# Nanobody variants against a GIY-YIG domain-containing protein

The target is a GIY-YIG domain-containing protein from Pseudomonadota.

Target sequence: MAWFVYLLECADGSIYTGVAVDVDKRYAEHVAGKGARYTRSHPPRRLLARFEHPDRSAALKAEYAIKQLSATDKRALAQGTATA

Starting nanobody, numbered sequentially: QVQLVETGGGLVQPGGSLRLSCTASGFKLRLFSMNWVRQAPGKGLEWLSGISALFGDTYYADSVKGRFTISRDNAKNTLYLQMNSLQPDDTAVYFCAKPPGYTGTGGFSIEDLAYWGQGTQVTVSS

In silico complex, binder last:
Amino acid sequence: MAWFVYLLECADGSIYTGVAVDVDKRYAEHVAGKGARYTRSHPPRRLLARFEHPDRSAALKAEYAIKQLSATDKRALAQGTATA
Amino acid sequence: QVQLVETGGGLVQPGGSLRLSCTASGFKLRLFSMNWVRQAPGKGLEWLSGISALFGDTYYADSVKGRFTISRDNAKNTLYLQMNSLQPDDTAVYFCAKPPGYTGTGGFSIEDLAYWGQGTQVTVSS
Repeated sequence: MAWFVYLLECADGSIYTGVAVDVDKRYAEHVAGKGARYTRSHPPRRLLARFEHPDRSAALKAEYAIKQLSATDKRALAQGTATA
Repeated sequence: QVQLVETGGGLVQPGGSLRLSCTASGFKLRLFSMNWVRQAPGKGLEWLSGISALFGDTYYADSVKGRFTISRDNAKNTLYLQMNSLQPDDTAVYFCAKPPGYTGTGGFSIEDLAYWGQGTQVTVSS
């Protein structure tokens, strides 16, 4: 079962990092105000990217590392997924 | 603008060693999988080695395992390939390359690579 690390751009320009199996469903929860505390006070604008990982443990390790990045570096990761 | 520039190639005797460098600009090396690939005269591309985004796990083709070592210096934004026990069959143009973006645990096959350096010639000859 694939797990995704995702980057969510908030209306204020900040970037939220999360994990989910179903990123679209999780994003809808954020938009509906049922997501994380952060996104309730920083309304979601759009999904920037999702990154597939083989299992939950791999995704959580990657999430932890990606959360430590600056907003500039998080955007650099997201821009790199624009081409397949 | 993504740029990759390889240096450190040259002429070396069989059994010798060389260290190749790949200086990156326009992106931070740590954020993406990075790769070394070579092309021997008249041959196709051969993937040699890769280092993973963020955590720096290393991978090697069987043909170079034990002789070549990939590493990076994130402060200098530079990728390295240490090549030991070189033989005439190692004669090739050596390229560093990266996939278009962060792919989780992937980005280590020639089909995945989008950005390439110009290459550096390595010649192993008596």

All structures and effects described here are predicted, and none comes from measurement.

## Candidate 1: R to K at position 30, L to I at position 31

Following these two CDR1 mutations, predicted affinity decreases relative to the starting design, our first parent. In the parent, binder R30 only grazes target L69, while binder L31 rests against target L69, D73 and L77. The candidate has no reliable binding pose. Isoleucine branches closer to the backbone and may fit this patch less well, but the two mutations cannot be judged separately.

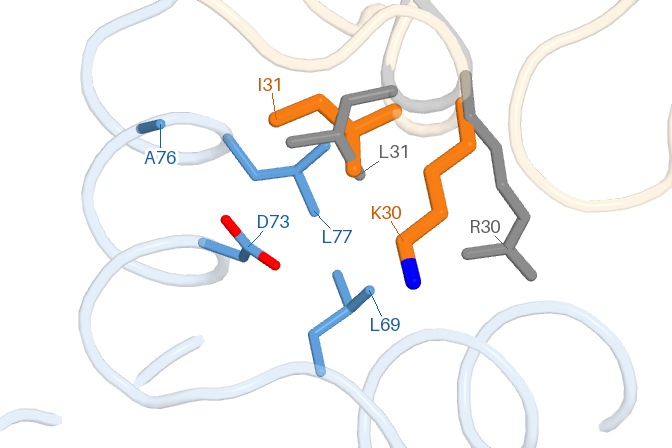
Positions 30 (R to K) and 31 (L to I), with old side chains gray, new ones orange, and target L69, D73, A76 and L77 blue. Here and below, any dashes link polar atoms that lie close in one sampled model; only those that persist from model to model count as bonds in the text.

## Candidate 2: T to D at position 103

Predicted binding by this variant surpasses that of the parent. T103, in CDR3, brushes target E52, whereas D103 holds no lasting contact. The gains appear elsewhere: binder P100 and Y115 form hydrogen bonds to the backbone of target T81, and binder T105 packs against target E52. Aspartate may therefore act indirectly, through the shape of the loop. This candidate becomes the parent.

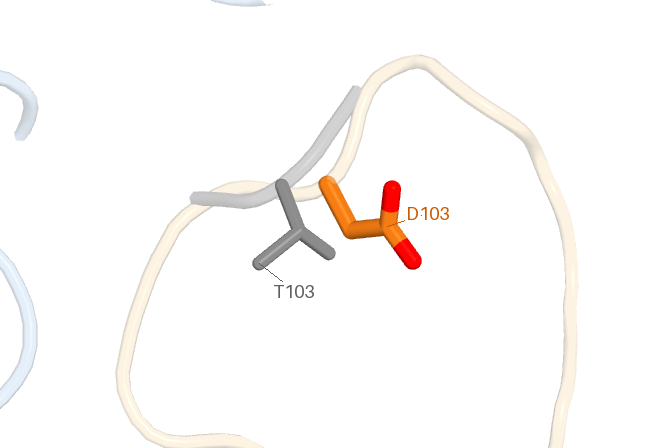
T to D at binder position 103.

## Candidate 3: F to S at position 55

This variant shows much poorer predicted binding. F55, in CDR2, lies against the target's helical residues K61, A62 and A65. With serine, the binder cannot be placed with confidence. A small polar side chain probably leaves too much of this surface uncovered.

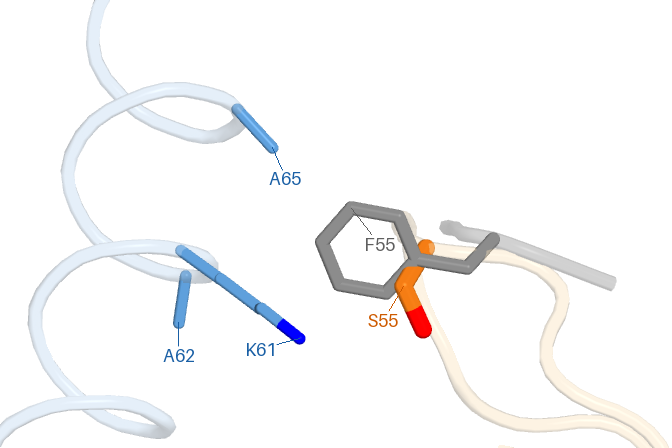
F to S at position 55, with target K61, A62 and A65.

## Candidate 4: R to F at position 30

This variant of the parent is predicted to be a stronger binder. Where arginine hardly reaches target L69, phenylalanine packs against it. A nonpolar ring is plausibly a better partner for leucine than a flexible, charged chain. F30 joins D103 in the parent.

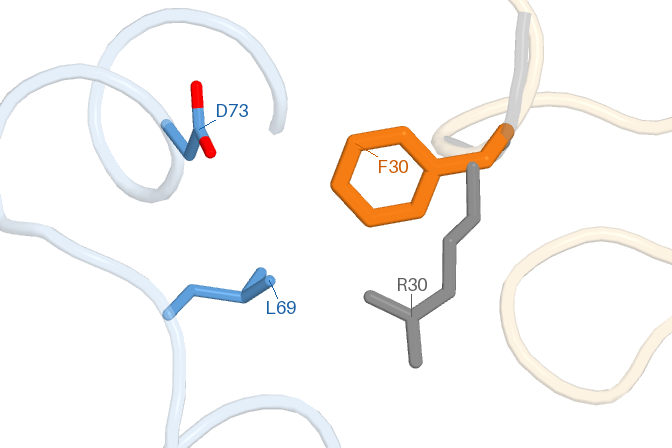
R to F at position 30, with target L69 and D73.

## Candidate 5: Y to W at position 102, Y to Q at position 115

Incorporating these CDR3 mutations is expected to reduce affinity sharply. Binder Y102 sits against target F51, H53, I66 and L77 and hydrogen-bonds to H53. Binder Y115 contacts target T81 and T83 and bonds to the T81 backbone. No dependable pose emerges for the candidate. Tryptophan is bulkier and lacks the hydroxyl, while glutamine gives up a ring, so either could be responsible.

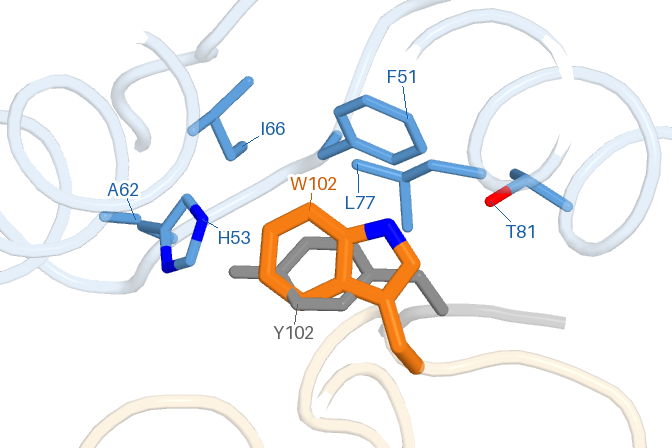
Y to W at position 102, with target F51, H53, A62, I66, L77 and T81.

## Candidate 6: F to R at position 55, P to Y at position 100

Computed affinity following this pair falls far below the parent's, and the pose is uncertain. Arginine brings charge to the spot where binder F55 covers target K61, A62 and A65. Tyrosine replaces a CDR3 proline whose backbone hydrogen-bonds to target T81. Repulsion from K61 and a loosened loop are both possible causes.

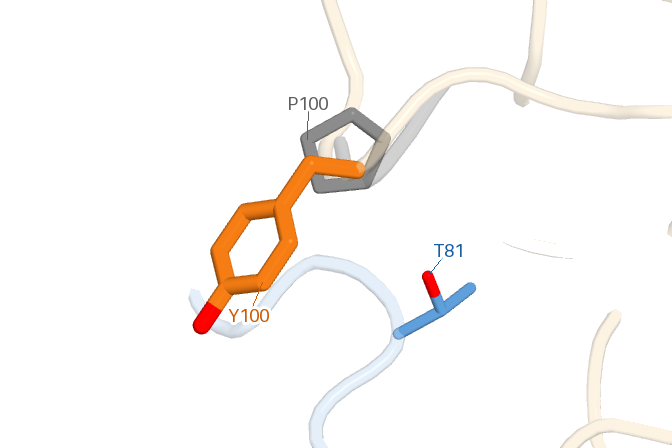
P to Y at position 100, overlaid on the parent's pose, with target T81.

## Candidate 7: T to I at position 105

Modelled binding by this variant resembles that of the parent. T105, in CDR3, lies against target E52 and H53. Isoleucine keeps both contacts and also reaches target P54. The threonine hydroxyl seems dispensable, yet the added contact brings no clear benefit. The parent keeps T105.

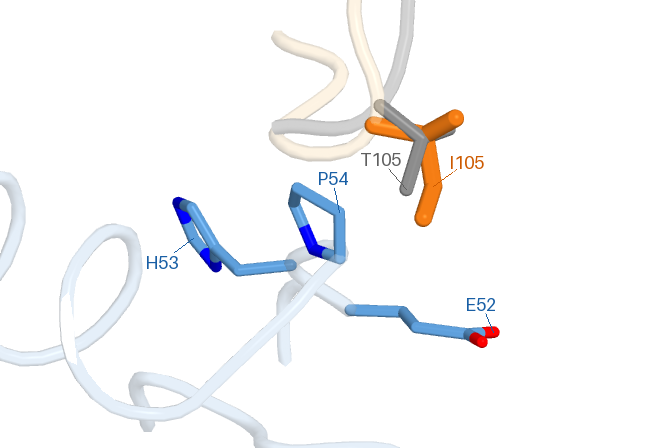
T to I at position 105, with target E52, H53 and P54.

## Candidate 8: F to L at position 55

This variant shows essentially unchanged predicted binding. Leucine only skims target K61 and A65, whereas phenylalanine packs against both and A62. Set beside the serine result, this suggests that a sizeable hydrophobic group matters more than an aromatic ring. The parent is retained.

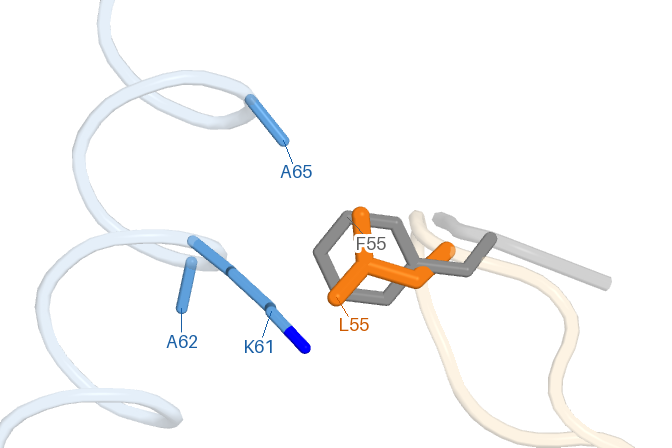
F to L at position 55, with target K61, A62 and A65.

## Candidate 9: L to V at position 54

This variant is computed to be a far weaker binder than the parent. L54, in CDR2, meets the target's helical I66, and with valine no convincing pose is found. Both side chains are hydrophobic, so the likely difference is reach or shape: valine is shorter and branches earlier.

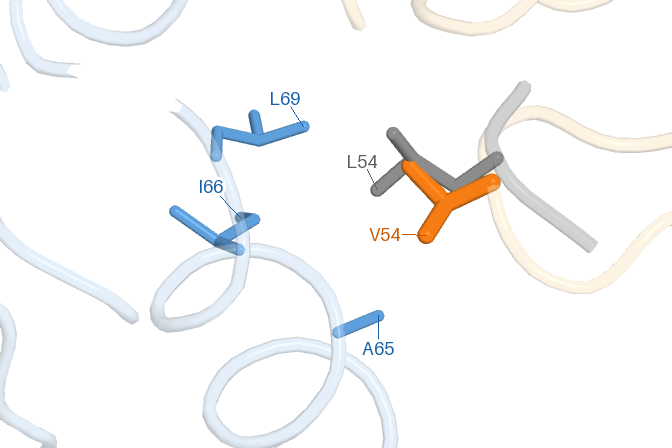
L to V at position 54, with target A65, I66 and L69.

## Candidate 10: P to Q at position 100, Y to V at position 102

Incorporating both mutations is predicted to reduce affinity greatly, leaving the binder's placement unresolved. Valine can supply neither tyrosine's hydrogen bond to target H53 nor its broad packing surface. Glutamine may relax the backbone that bonds to target T81. Again, the pairing prevents us from blaming one position.

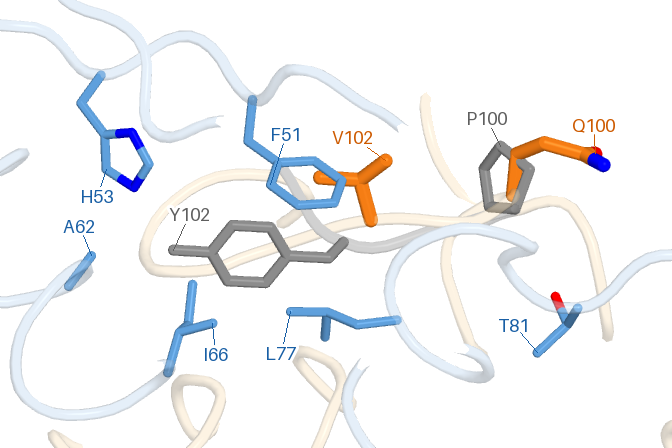
Positions 100 (P to Q) and 102 (Y to V), overlaid on the parent's pose, with target F51, H53, I66, L77 and T81.

## Candidate 11: K to F at position 28

Predicted affinity following this mutation decreases steeply. K28, in CDR1, packs against the target's helical D73 and forms a salt bridge with it. The candidate lacks a trustworthy pose, probably because an uncharged ring cannot replace that ion pair.

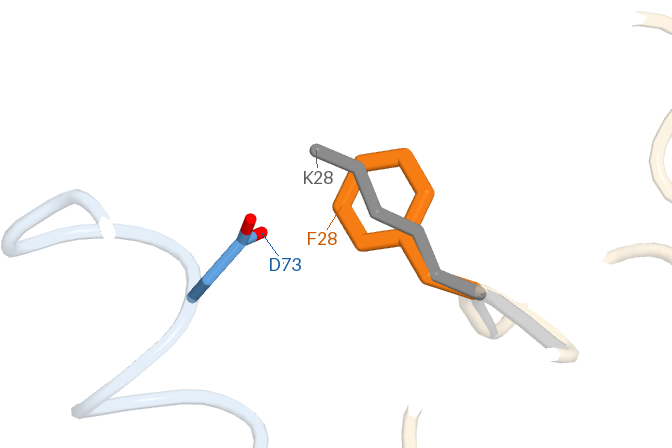
K to F at position 28, overlaid on the parent's pose, with target D73.

## Candidate 12: F to E at position 55

Computed binding by this variant trails far behind the parent's. Glutamate could in principle pair with target K61, but no well-defined complex results. The site formed by target K61, A62 and A65 appears to prefer nonpolar cover. Remember that much of a lysine side chain is hydrocarbon.

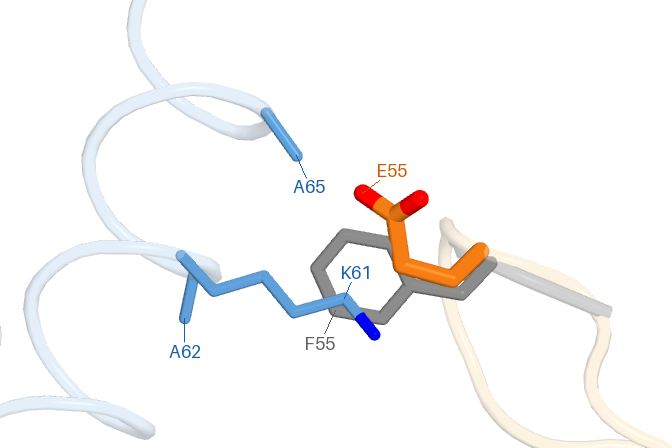
F to E at position 55, with target K61, A62 and A65.

## Candidate 13: F to V at position 30

This variant shows much poorer modelled binding. Phenylalanine's packing against target L69 disappears, and valine makes no persistent contact. The backbone hydrogen bond between binder P100 and target T81 is also lost. Valine is presumably too short, and losing a CDR1 contact may shift how CDR3 sits.

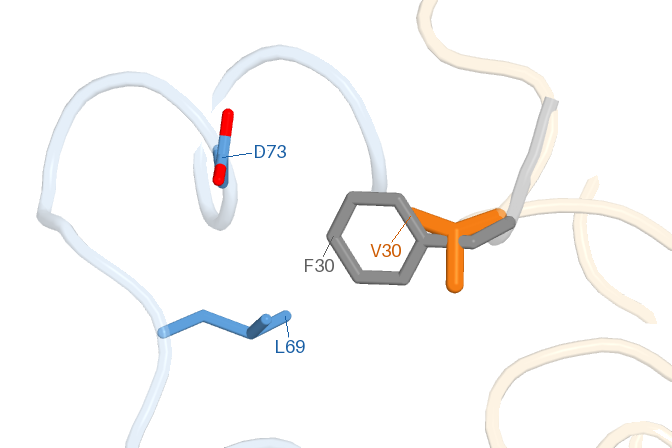
F to V at position 30, with target L69 and D73.

## Candidate 14: K to D at position 98

This variant of the parent is predicted to be a much weaker binder. K98, in CDR3, hydrogen-bonds to T81 in a target loop, whereas the aspartate variant has no clear pose. Shorter reach, reversed charge and the loss of a hydrogen-bond donor could each contribute.

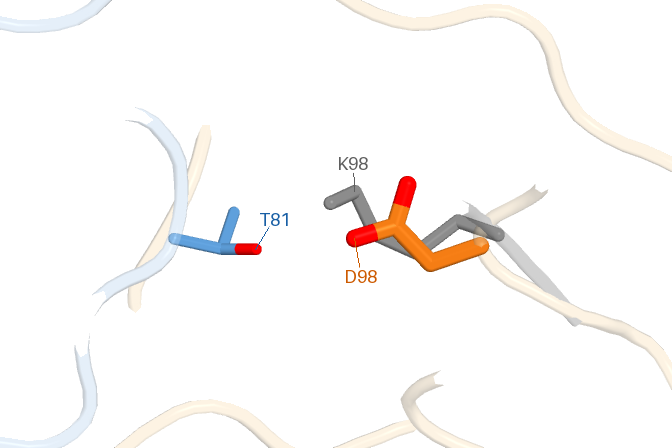
K to D at position 98, overlaid on the parent's pose, with target T81.

## Candidate 15: L to D at position 31

Incorporating aspartate here is expected to reduce affinity severely. Binder L31 nestles against target L69 and L77, and without it the complex cannot be modelled reliably. Burying a carboxylate between leucines would cost its hydration and offer no charged partner in return.

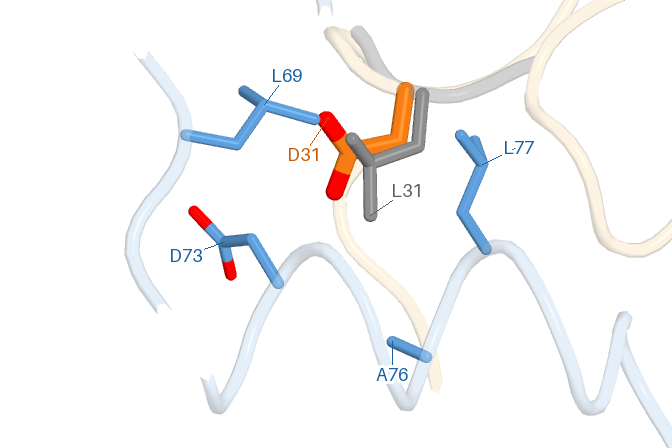
L to D at position 31, overlaid on the parent's pose, with target L69, D73, A76 and L77.

## Candidate 16: G to R at position 101

Following this CDR3 mutation, predicted affinity increases over the parent's. Glycine and arginine both make only glancing contact with target G80, although binder T105 now reaches target P54. These contacts do not readily explain the gain. R101 is carried into the new parent.

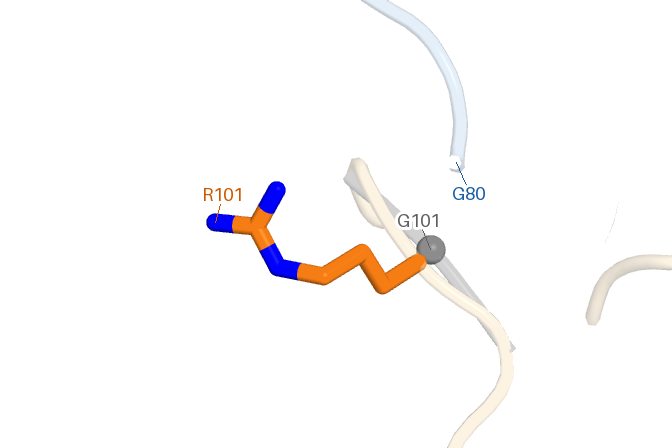
G to R at position 101, with target G80.

## Candidate 17: F to L at position 55, T to I at position 105

Predicted binding by this double variant exceeds that of the parent. Binder L55 keeps target K61 but gives up A62 and A65, while binder I105 keeps target E52 and H53 but gives up P54. Binder L54 gains target L69, and binder Y115 loses its bond to the backbone of target T81.

Each mutation alone is roughly neutral in an earlier parent, so the benefit may depend on their combination or on R101. The mixed contact changes do not settle which. Both mutations are carried forward.

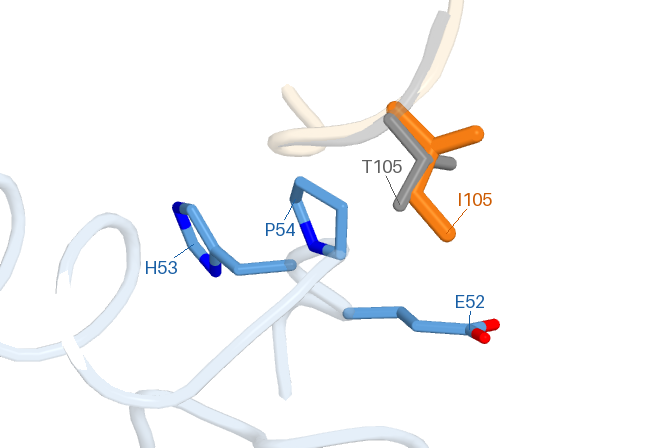
T to I at position 105, with target E52, H53 and P54.

## Candidate 18: K to T at position 98

This variant shows poorer predicted binding. Lysine's hydrogen bond to target T81 gives way to a marginal contact. Binder F27 and F32 now pack against T81, and the backbone of binder P99 bonds to it, but these additions apparently do not compensate. As with aspartate, the result suggests that a long, positively charged donor suits this position. K98 stays.

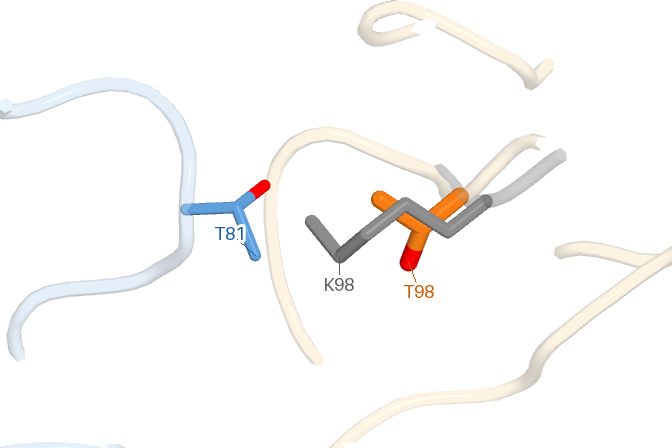
K to T at position 98, with target T81.

## What this target wants from a binder

The best design is candidate 17, which carries F30, L55, R101, D103 and I105. It is predicted to bind far better than the start, with a confidently modelled interface.

Final sequence: QVQLVETGGGLVQPGGSLRLSCTASGFKLFLFSMNWVRQAPGKGLEWLSGISALLGDTYYADSVKGRFTISRDNAKNTLYLQMNSLQPDDTAVYFCAKPPRYDGIGGFSIEDLAYWGQGTQVTVSS

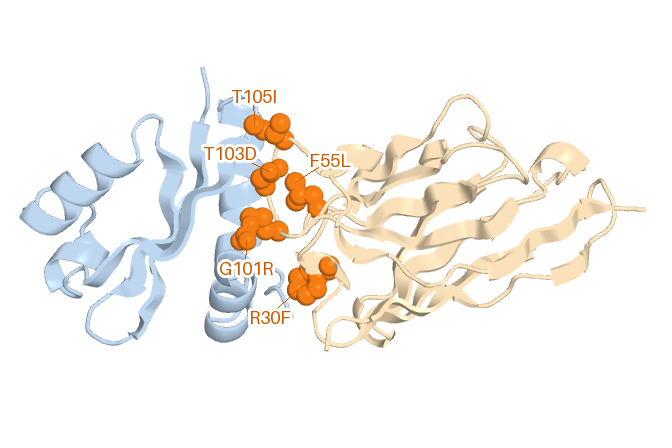
The final complex, with the target pale blue, the binder pale orange and side chains that differ from the start as orange spheres.

Along the target's helices and L69, the predictions favor hydrophobic side chains with enough reach: binder F30 and L31 around target L69 and L77, binder L54 against target I66 and L69, and leucine or phenylalanine at binder position 55 beside target K61. Binder K28 adds a salt bridge to target D73.

In CDR3, they favor K98 and the backbone of P100 as hydrogen-bond partners for target T81, with binder Y115 packed alongside and bonded to the backbone of target A82. Binder Y102 covers target F51, H53 and L77, while binder G104 and I105 engage the strand at target E52. Support for P100, Y102 and Y115 is less direct, since they change only in paired mutations. R101 and D103 are favored despite making little contact.

The predictions argue against valine at binder position 30 or 54, acidic residues at 31, 55 or 98, serine at 55, and giving up the lysine at 28 or 98.